Client: A leucine, that oily side chain, sits on a helix amid the polar and charged residues of this site. The target is the response regulatory domain of BarA, a signal transduction histidine kinase from Escherichia coli, and the binder is a helical miniprotein of 88 residues.

Target: TVMAVDDNPANLKLIGALLEDMVQHVELCDSGHQAVERAKQMPFDLILMDIQMPDMDGIRACELIHQLPHQQQTPVIAVTAHAMAGQKEKLLGAGMSDYLAKPIEEERLHNLLLRYK

Starting binder: SQAALELEIATLHAALKVTLRKLRDRFPPREAARPIAYLAPGFAIVERYEREGGLDRALIDRVDRAWEKANVGYRALMRRKRRRERGQ

Folding the sequences together gives this model.
């Protein structure tokens, strides 16, 4: 089961369509708060997390999710429109496992899911 | 902002392509024809944007609507397909 989090509906549409073929269950969330709430309710094998969201950014959501007993080891993959070298290191330092640039490409997403299988 | 609109149209373009591929791969042309036809206006807008520029919220909303109409049809075809597989 994979969760994808993004406040932009276009991103959720694309990633939902891509994940349909790659995983058995997809949960789509449109905010960091919704993501944290959903993480309390069920376990996830991997989380794709948009970083730049208005109320709760993805770094904070990642921190809260990793505090949950059943999500401590869940890989959280940062999704961002901006790929700057210092930002990648900051994201990994905050506990994120990997990084994807927008718009999300099918081949890159598929390869990432295989790595975290 | 203009950069946000450009990322959004690129994202919708990718969604159009994914849905078209799924329709062509999973259903005979007769069943897929209508949902595929709903995608065409969306692709036309993207092609015009790539050729001529000029992008606003209204154009993005039209691409989004084209995808949604096609996706409704795609989901209906998938539900019917899954029921057949369970019944066999």
């Amino acid at each position: 089961t994979v969760m994808a989090v993004d406040d932009n509906p276009a991103n959720l549409k694309l990633i939902g369509a891509l994940l349909e073929d790659m995983v058995q269950h997809v949960e789509l969330c449109d905010s960091g708060h919704q993501a944290v709430e959903r993480a309390k309710q069920m376990p996830f094998d991997l989380i794709l997390m948009d970083i730049q969201m208005p109320d709760m950014d993805g770094i904070r959501a990642c921190e809260l999710i990793h505090q949950l007993p059943h999500q401590q080891q869940t890989p959280v993959i940062a999704v961002t429109a901006h790929a700057m070298a210092g930002q990648k290191e900051k994201l990994l330092g905050a506990g994120m496992s990997d990084y994807l640039a927008k718009p999300i490409e099918e081949e890159r997403l598929h390869n990432l899911l295989l790595r975290y299988k | 902002s203009q950069a946000a609109l450009e990322l959004e149209i690129a994202t919708l373009h990718a969604a159009l392509k994914v849905t078209l591929r799924k329709l062509r791969d999973r259903f005979p042309p007769r069943e897929a024809a209508r949902p595929i036809a709903y995608l065409a206006p969306g692709f036309a807008i993207v092609e015009r944007y790539e050729r001529e520029g000029g992008l606003d919220r209204a154009l993005i909303d039209r691409v989004d609507r084209a995808w949604e109409k096609a996706n409704v049809g795609y989901r209906a075809l998938m539900r019917r397909k899954r029921r057949r597989e369970r019944g066999q």

Consultant: Every structure and binding effect here is a computed prediction, and none is measured. Each mutant is built on the working design, the best so far, and compared with it.

Client: What does the binder's Leu12Gly do?

Consultant: It is predicted to be very harmful. Leu12, in binder helix 1, rests against target Ala10, and with glycine there is no reliable binding pose. Glycine probably both removes that nonpolar contact and loosens the helix.

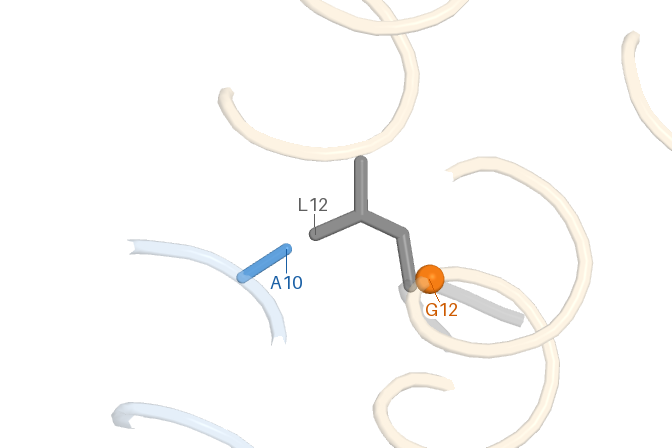
Leu12Gly near target Ala10, with the old side chain gray, the new one orange and target residues blue. In every panel, a dashed line is a polar contact in that particular model; the description keeps to bonds found in a majority of the models.

Client: And Arg26Gly, further along that helix?

Consultant: This is also predicted to do great harm. Arg26 forms salt bridges with target Glu20 and Asp21. Glycine offers those acids no side chain, and the binder's placement becomes uncertain.

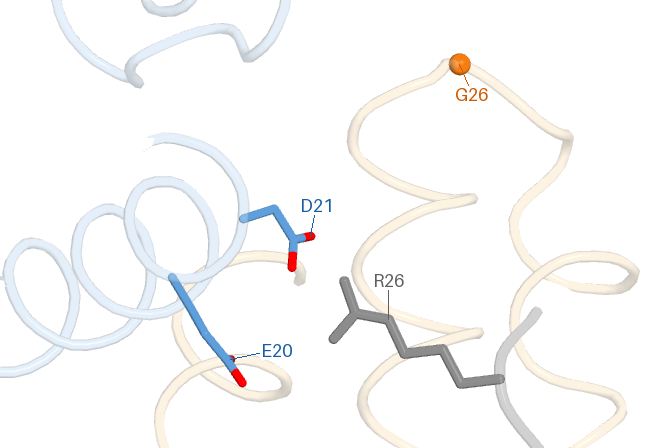
Arg26Gly laid onto the earlier pose, beside target Glu20 and Asp21.

Client: How does Ala15Pro fare?

Consultant: The prediction is severe harm. Ala15 lies against target Leu14, whereas the mutant has no dependable pose. Proline lacks the backbone hydrogen that a helix needs, so it likely distorts helix 1 in the middle of the interface.

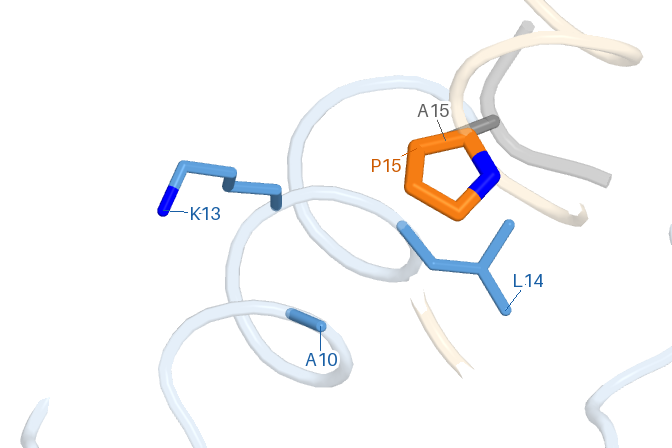
Ala15Pro with target Ala10, Lys13 and Leu14.

Client: What about Tyr74Trp, in binder helix 3?

Consultant: It is predicted to be harmless, with no real gain. Tyr74 leans on target Glu20 and hydrogen-bonds to it. Tryptophan keeps the packing but not the bond, and binder Arg26 loses its salt bridge to Glu20. Apparently those polar links are dispensable here, and the tyrosine stays.

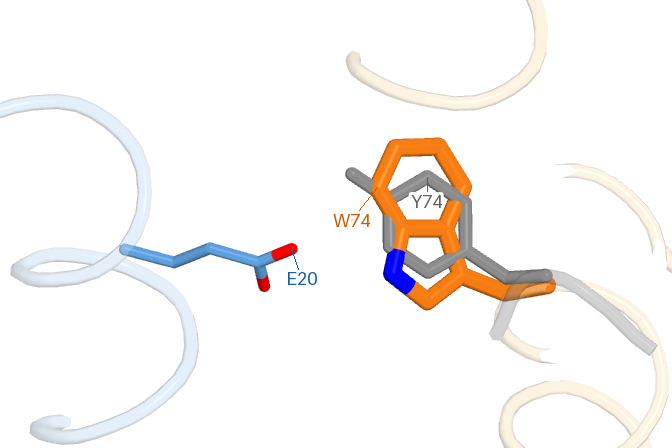
Tyr74Trp beside target Glu20.

Client: And Glu8Tyr?

Consultant: That is predicted to be harmful. Glu8, in helix 1, only grazes target Asn8 and Ala10, yet tyrosine leaves the pose in doubt. Such faint contacts don't explain the loss.

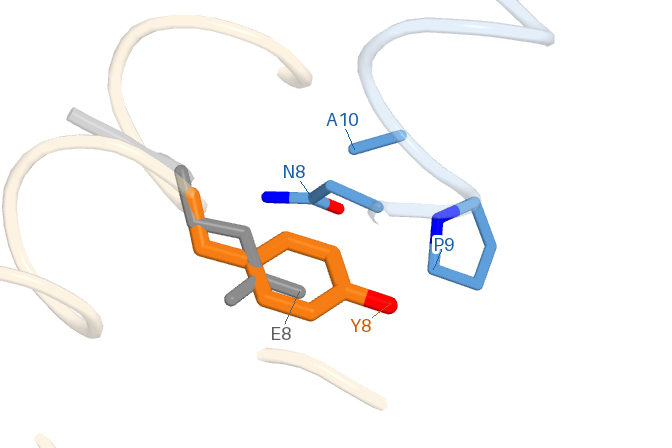
Glu8Tyr near target Asn8, Pro9 and Ala10.

Client: What happens with Arg26Tyr?

Consultant: It is predicted to be helpful. The salt bridges to target Glu20 and Asp21 give way to a hydrogen bond with Asp21. Taken with the glycine result, this suggests the position needs a substantial side chain that reaches the acids, though not necessarily a charge. Tyr26 enters the working design.

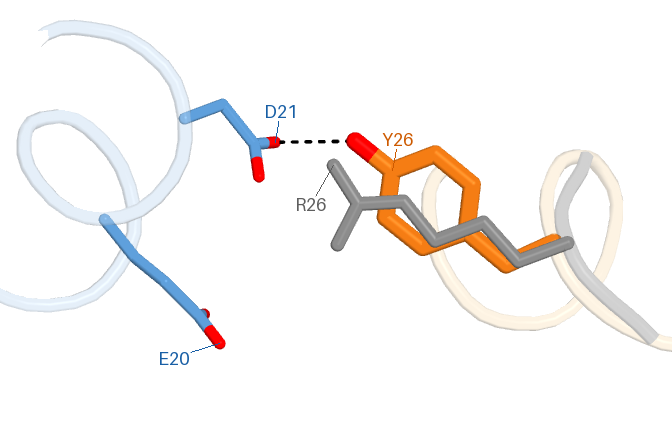
Arg26Tyr with target Glu20 and Asp21.

Client: How about Lys22Arg?

Consultant: Great harm is predicted. Lys22, in helix 1, hydrogen-bonds to the backbone of target Ala17 and forms salt bridges with Glu20 and Asp21. Arginine yields no trustworthy pose despite carrying the same charge. Perhaps its broad, flat tip suits this spot less well than lysine's compact one.

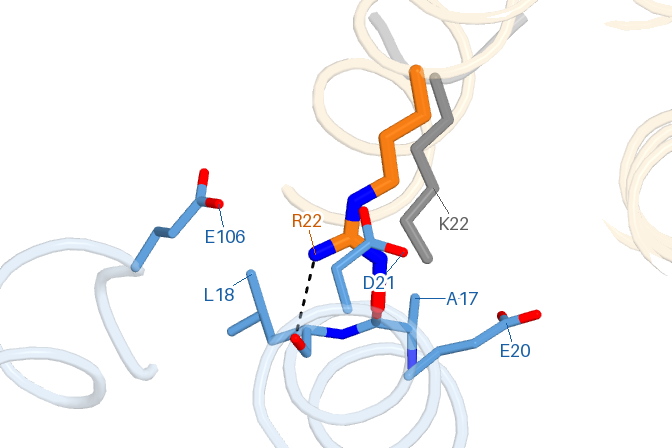
Lys22Arg among target Ala17, Leu18, Glu20, Asp21 and Glu106.

Client: And Ala14Leu?

Consultant: This one is predicted to help. The binder's Ala14, in helix 1, touches the target's Leu14. Leucine keeps that contact and reaches target Pro103 in a neighboring loop, while binder Glu68 settles against target Lys13. Covering more nonpolar surface is the likely benefit, and the mutation is carried forward.

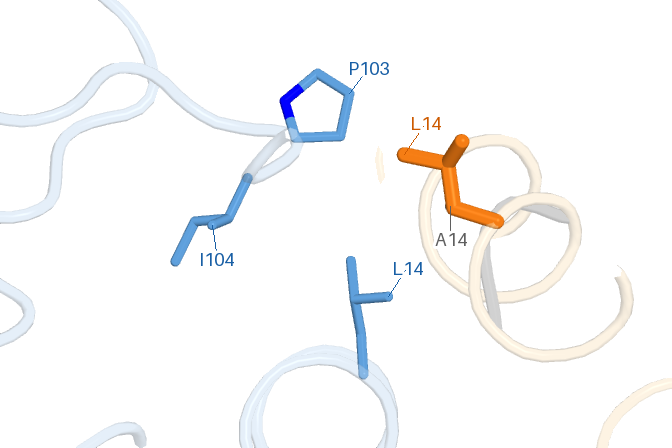
Ala14Leu with target Leu14, Pro103 and Ile104.

Client: What does Leu12Arg do?

Consultant: It is predicted to be very harmful. Arginine still meets target Ala10, as leucine does, but binder Ala15 loses its contact with target Leu14. A charged group near target Lys13 may shift the helix. Along with glycine, it points to a need for nonpolar bulk here.

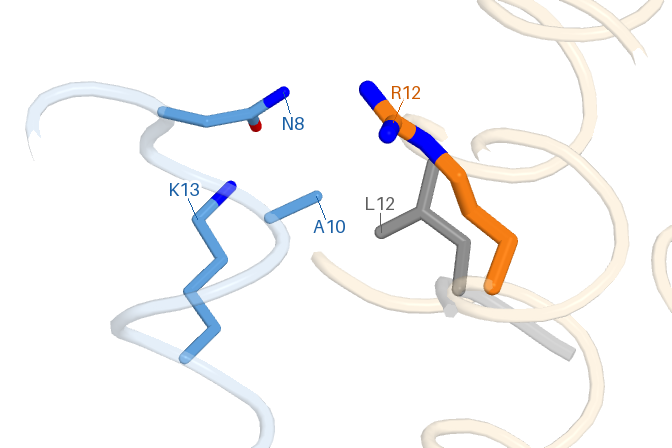
Leu12Arg near target Asn8, Ala10 and Lys13.

Client: And Ala15Ser?

Consultant: Harm is predicted. Where alanine sits against target Leu14, serine merely brushes it, along with Ala10 and Lys13. Binder Glu68 also stops packing against Lys13. A polar hydroxyl is probably a poor partner for the target's leucine.

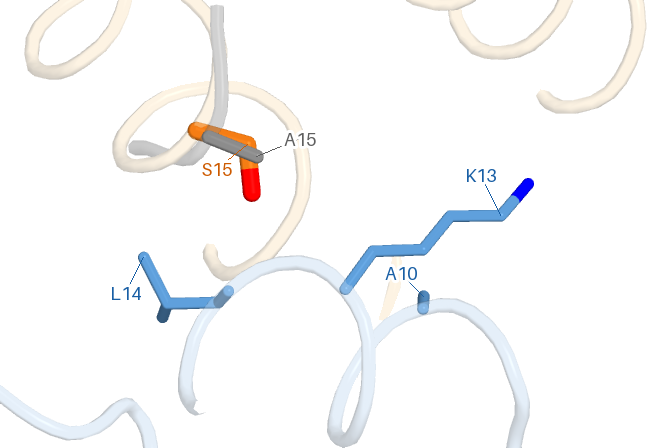
Ala15Ser with target Ala10, Lys13 and Leu14.

Client: What about Ala15Leu?

Consultant: It is predicted to be helpful. Leucine keeps alanine's contact with target Leu14 and adds one with Lys13, whose long stem is nonpolar. That seems to outweigh the packing lost between binder Val18 and target Ala17, and between binder Glu68 and Lys13. Unlike proline or serine, leucine is both greasy and comfortable in a helix. It joins Leu14 and Tyr26 in the working design.

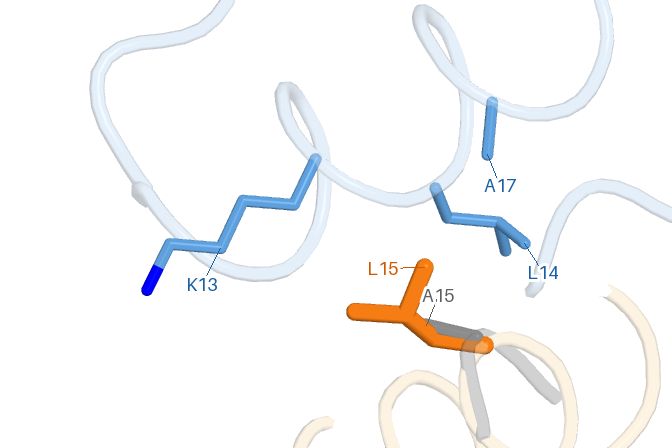
Ala15Leu beside target Lys13, Leu14 and Ala17.

Client: How does Thr11Met fare?

Consultant: The mutation is predicted to be harmful. Thr11, in helix 1, nestles against target Ala10, Asn11 and Leu14, and hydrogen-bonds to Asn11. Methionine keeps the packing and extends it to Pro103, but loses the bond. Leaving the asparagine without its partner may cost more than the extra contact gains.

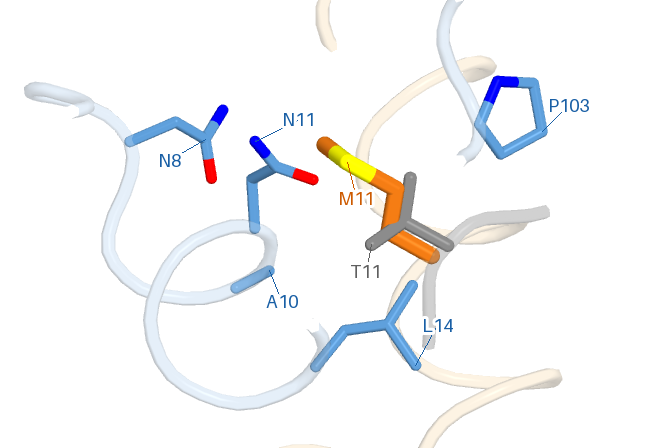
Thr11Met among target Asn8, Ala10, Asn11, Leu14 and Pro103.

Client: And Val72Pro?

Consultant: It is predicted to be severely harmful. Val72 has no lasting contact with the target, yet the mutant lacks a reliable pose. Proline presumably disrupts helix 3, which holds the binder residues facing target Lys13 and Glu20.

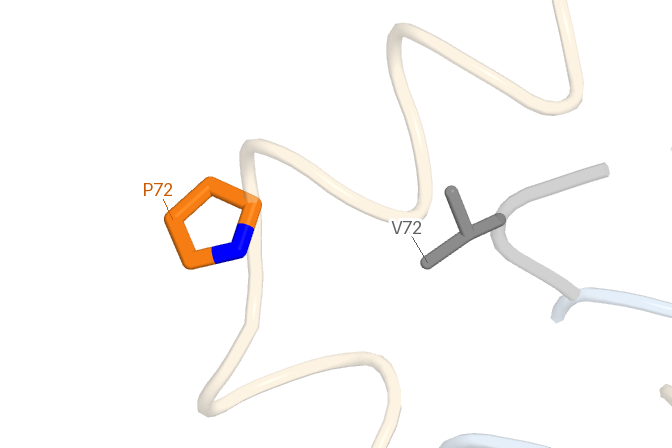
Val72Pro laid onto the earlier pose, with no target residue close enough to draw.

Client: What does Glu68Met do?

Consultant: It is predicted to be harmless, changing little. Glu68, in helix 3, forms a salt bridge with target Lys13, which methionine hardly reaches. Binder Asp64 also pairs with that lysine and may be enough. The working design keeps Glu68.

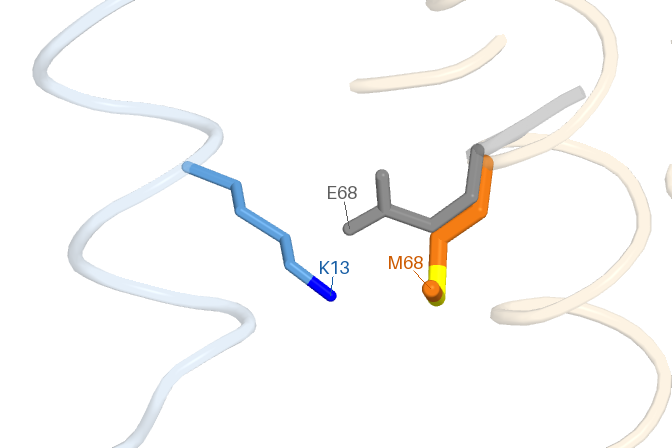
Glu68Met beside target Lys13.

Client: And Lys22Val?

Consultant: The prediction is great harm. Valine is short and uncharged, and it loses all of lysine's links to target Ala17, Glu20 and Asp21. Binder Tyr74 also lets go of Glu20. New contacts, from binder Arg21 and Tyr26 to Asp21 and from binder Met78 to Glu20, evidently don't compensate.

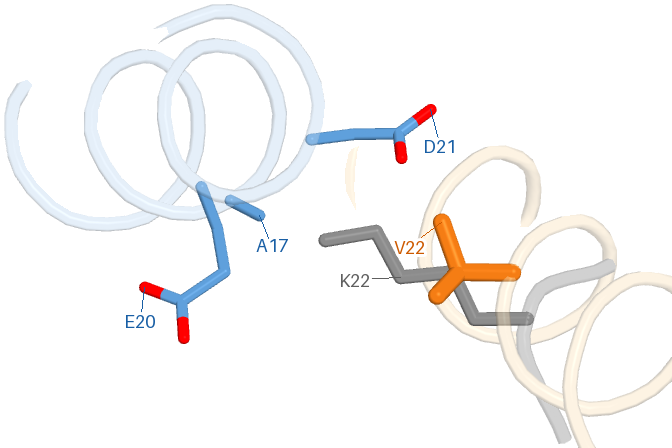
Lys22Val with target Ala17, Glu20 and Asp21.

Client: What about Lys22Arg now that the binder has leucines at 14 and 15?

Consultant: It is again predicted to be harmful, though less drastically. This time arginine reproduces lysine's hydrogen bond to the target's Ala17 backbone and its salt bridges with Glu20 and Asp21, but binder Tyr74 no longer packs against Glu20. The bulkier tip may disturb its surroundings, so Lys22 stays.

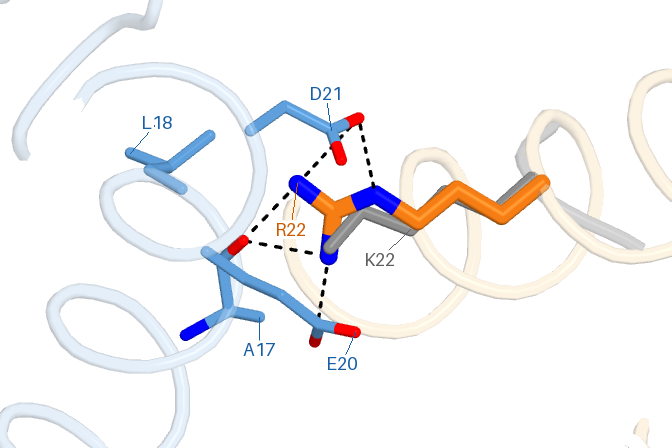
Lys22Arg among target Ala17, Leu18, Glu20 and Asp21.

Client: Which design comes out best overall?

Consultant: The one carrying Ala14Leu/Ala15Leu/Arg26Tyr. It is predicted to be far better than the start, and its interface is modelled with confidence.

Final binder: SQAALELEIATLHLLLKVTLRKLRDYFPPREAARPIAYLAPGFAIVERYEREGGLDRALIDRVDRAWEKANVGYRALMRRKRRRERGQ

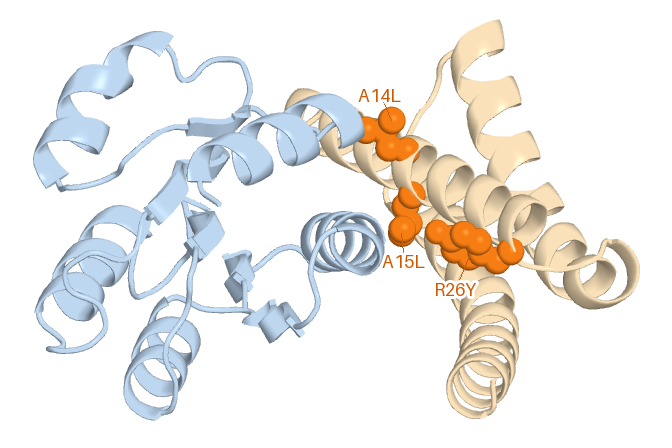
The whole final complex, with the target pale blue, the binder pale orange and the side chains that differ from the start as orange spheres.

Client: So what does this target want from a binder?

Consultant: The predictions favor a nonpolar face on helix 1 around the target's Leu14. That means leucines at binder positions 14 and 15, reaching target Pro103 and Lys13, and another at 12 against target Ala10. Beside them, binder Thr11 supplies a hydrogen bond to target Asn11.

At the target's acidic Glu20 and Asp21, the predictions favor lysine specifically at binder position 22 and tyrosine at 26. Helix 3 is more forgiving at 68 and 74, where methionine and tryptophan are tolerated.

Other binder contacts go untested: Leu7 with target Lys102 and Pro103, Val18 with target Leu18, Arg21 with target Glu106, Asp64 and Trp67 with target Lys13, and Arg82 with target Glu20.

The predictions disfavor proline within these helices, glycine at binder positions 12 or 26, arginine at 12, serine at 15 and tyrosine at 8. They also warn against trading Thr11's hydrogen bond for bulk, and against replacing Lys22, even with another positive charge.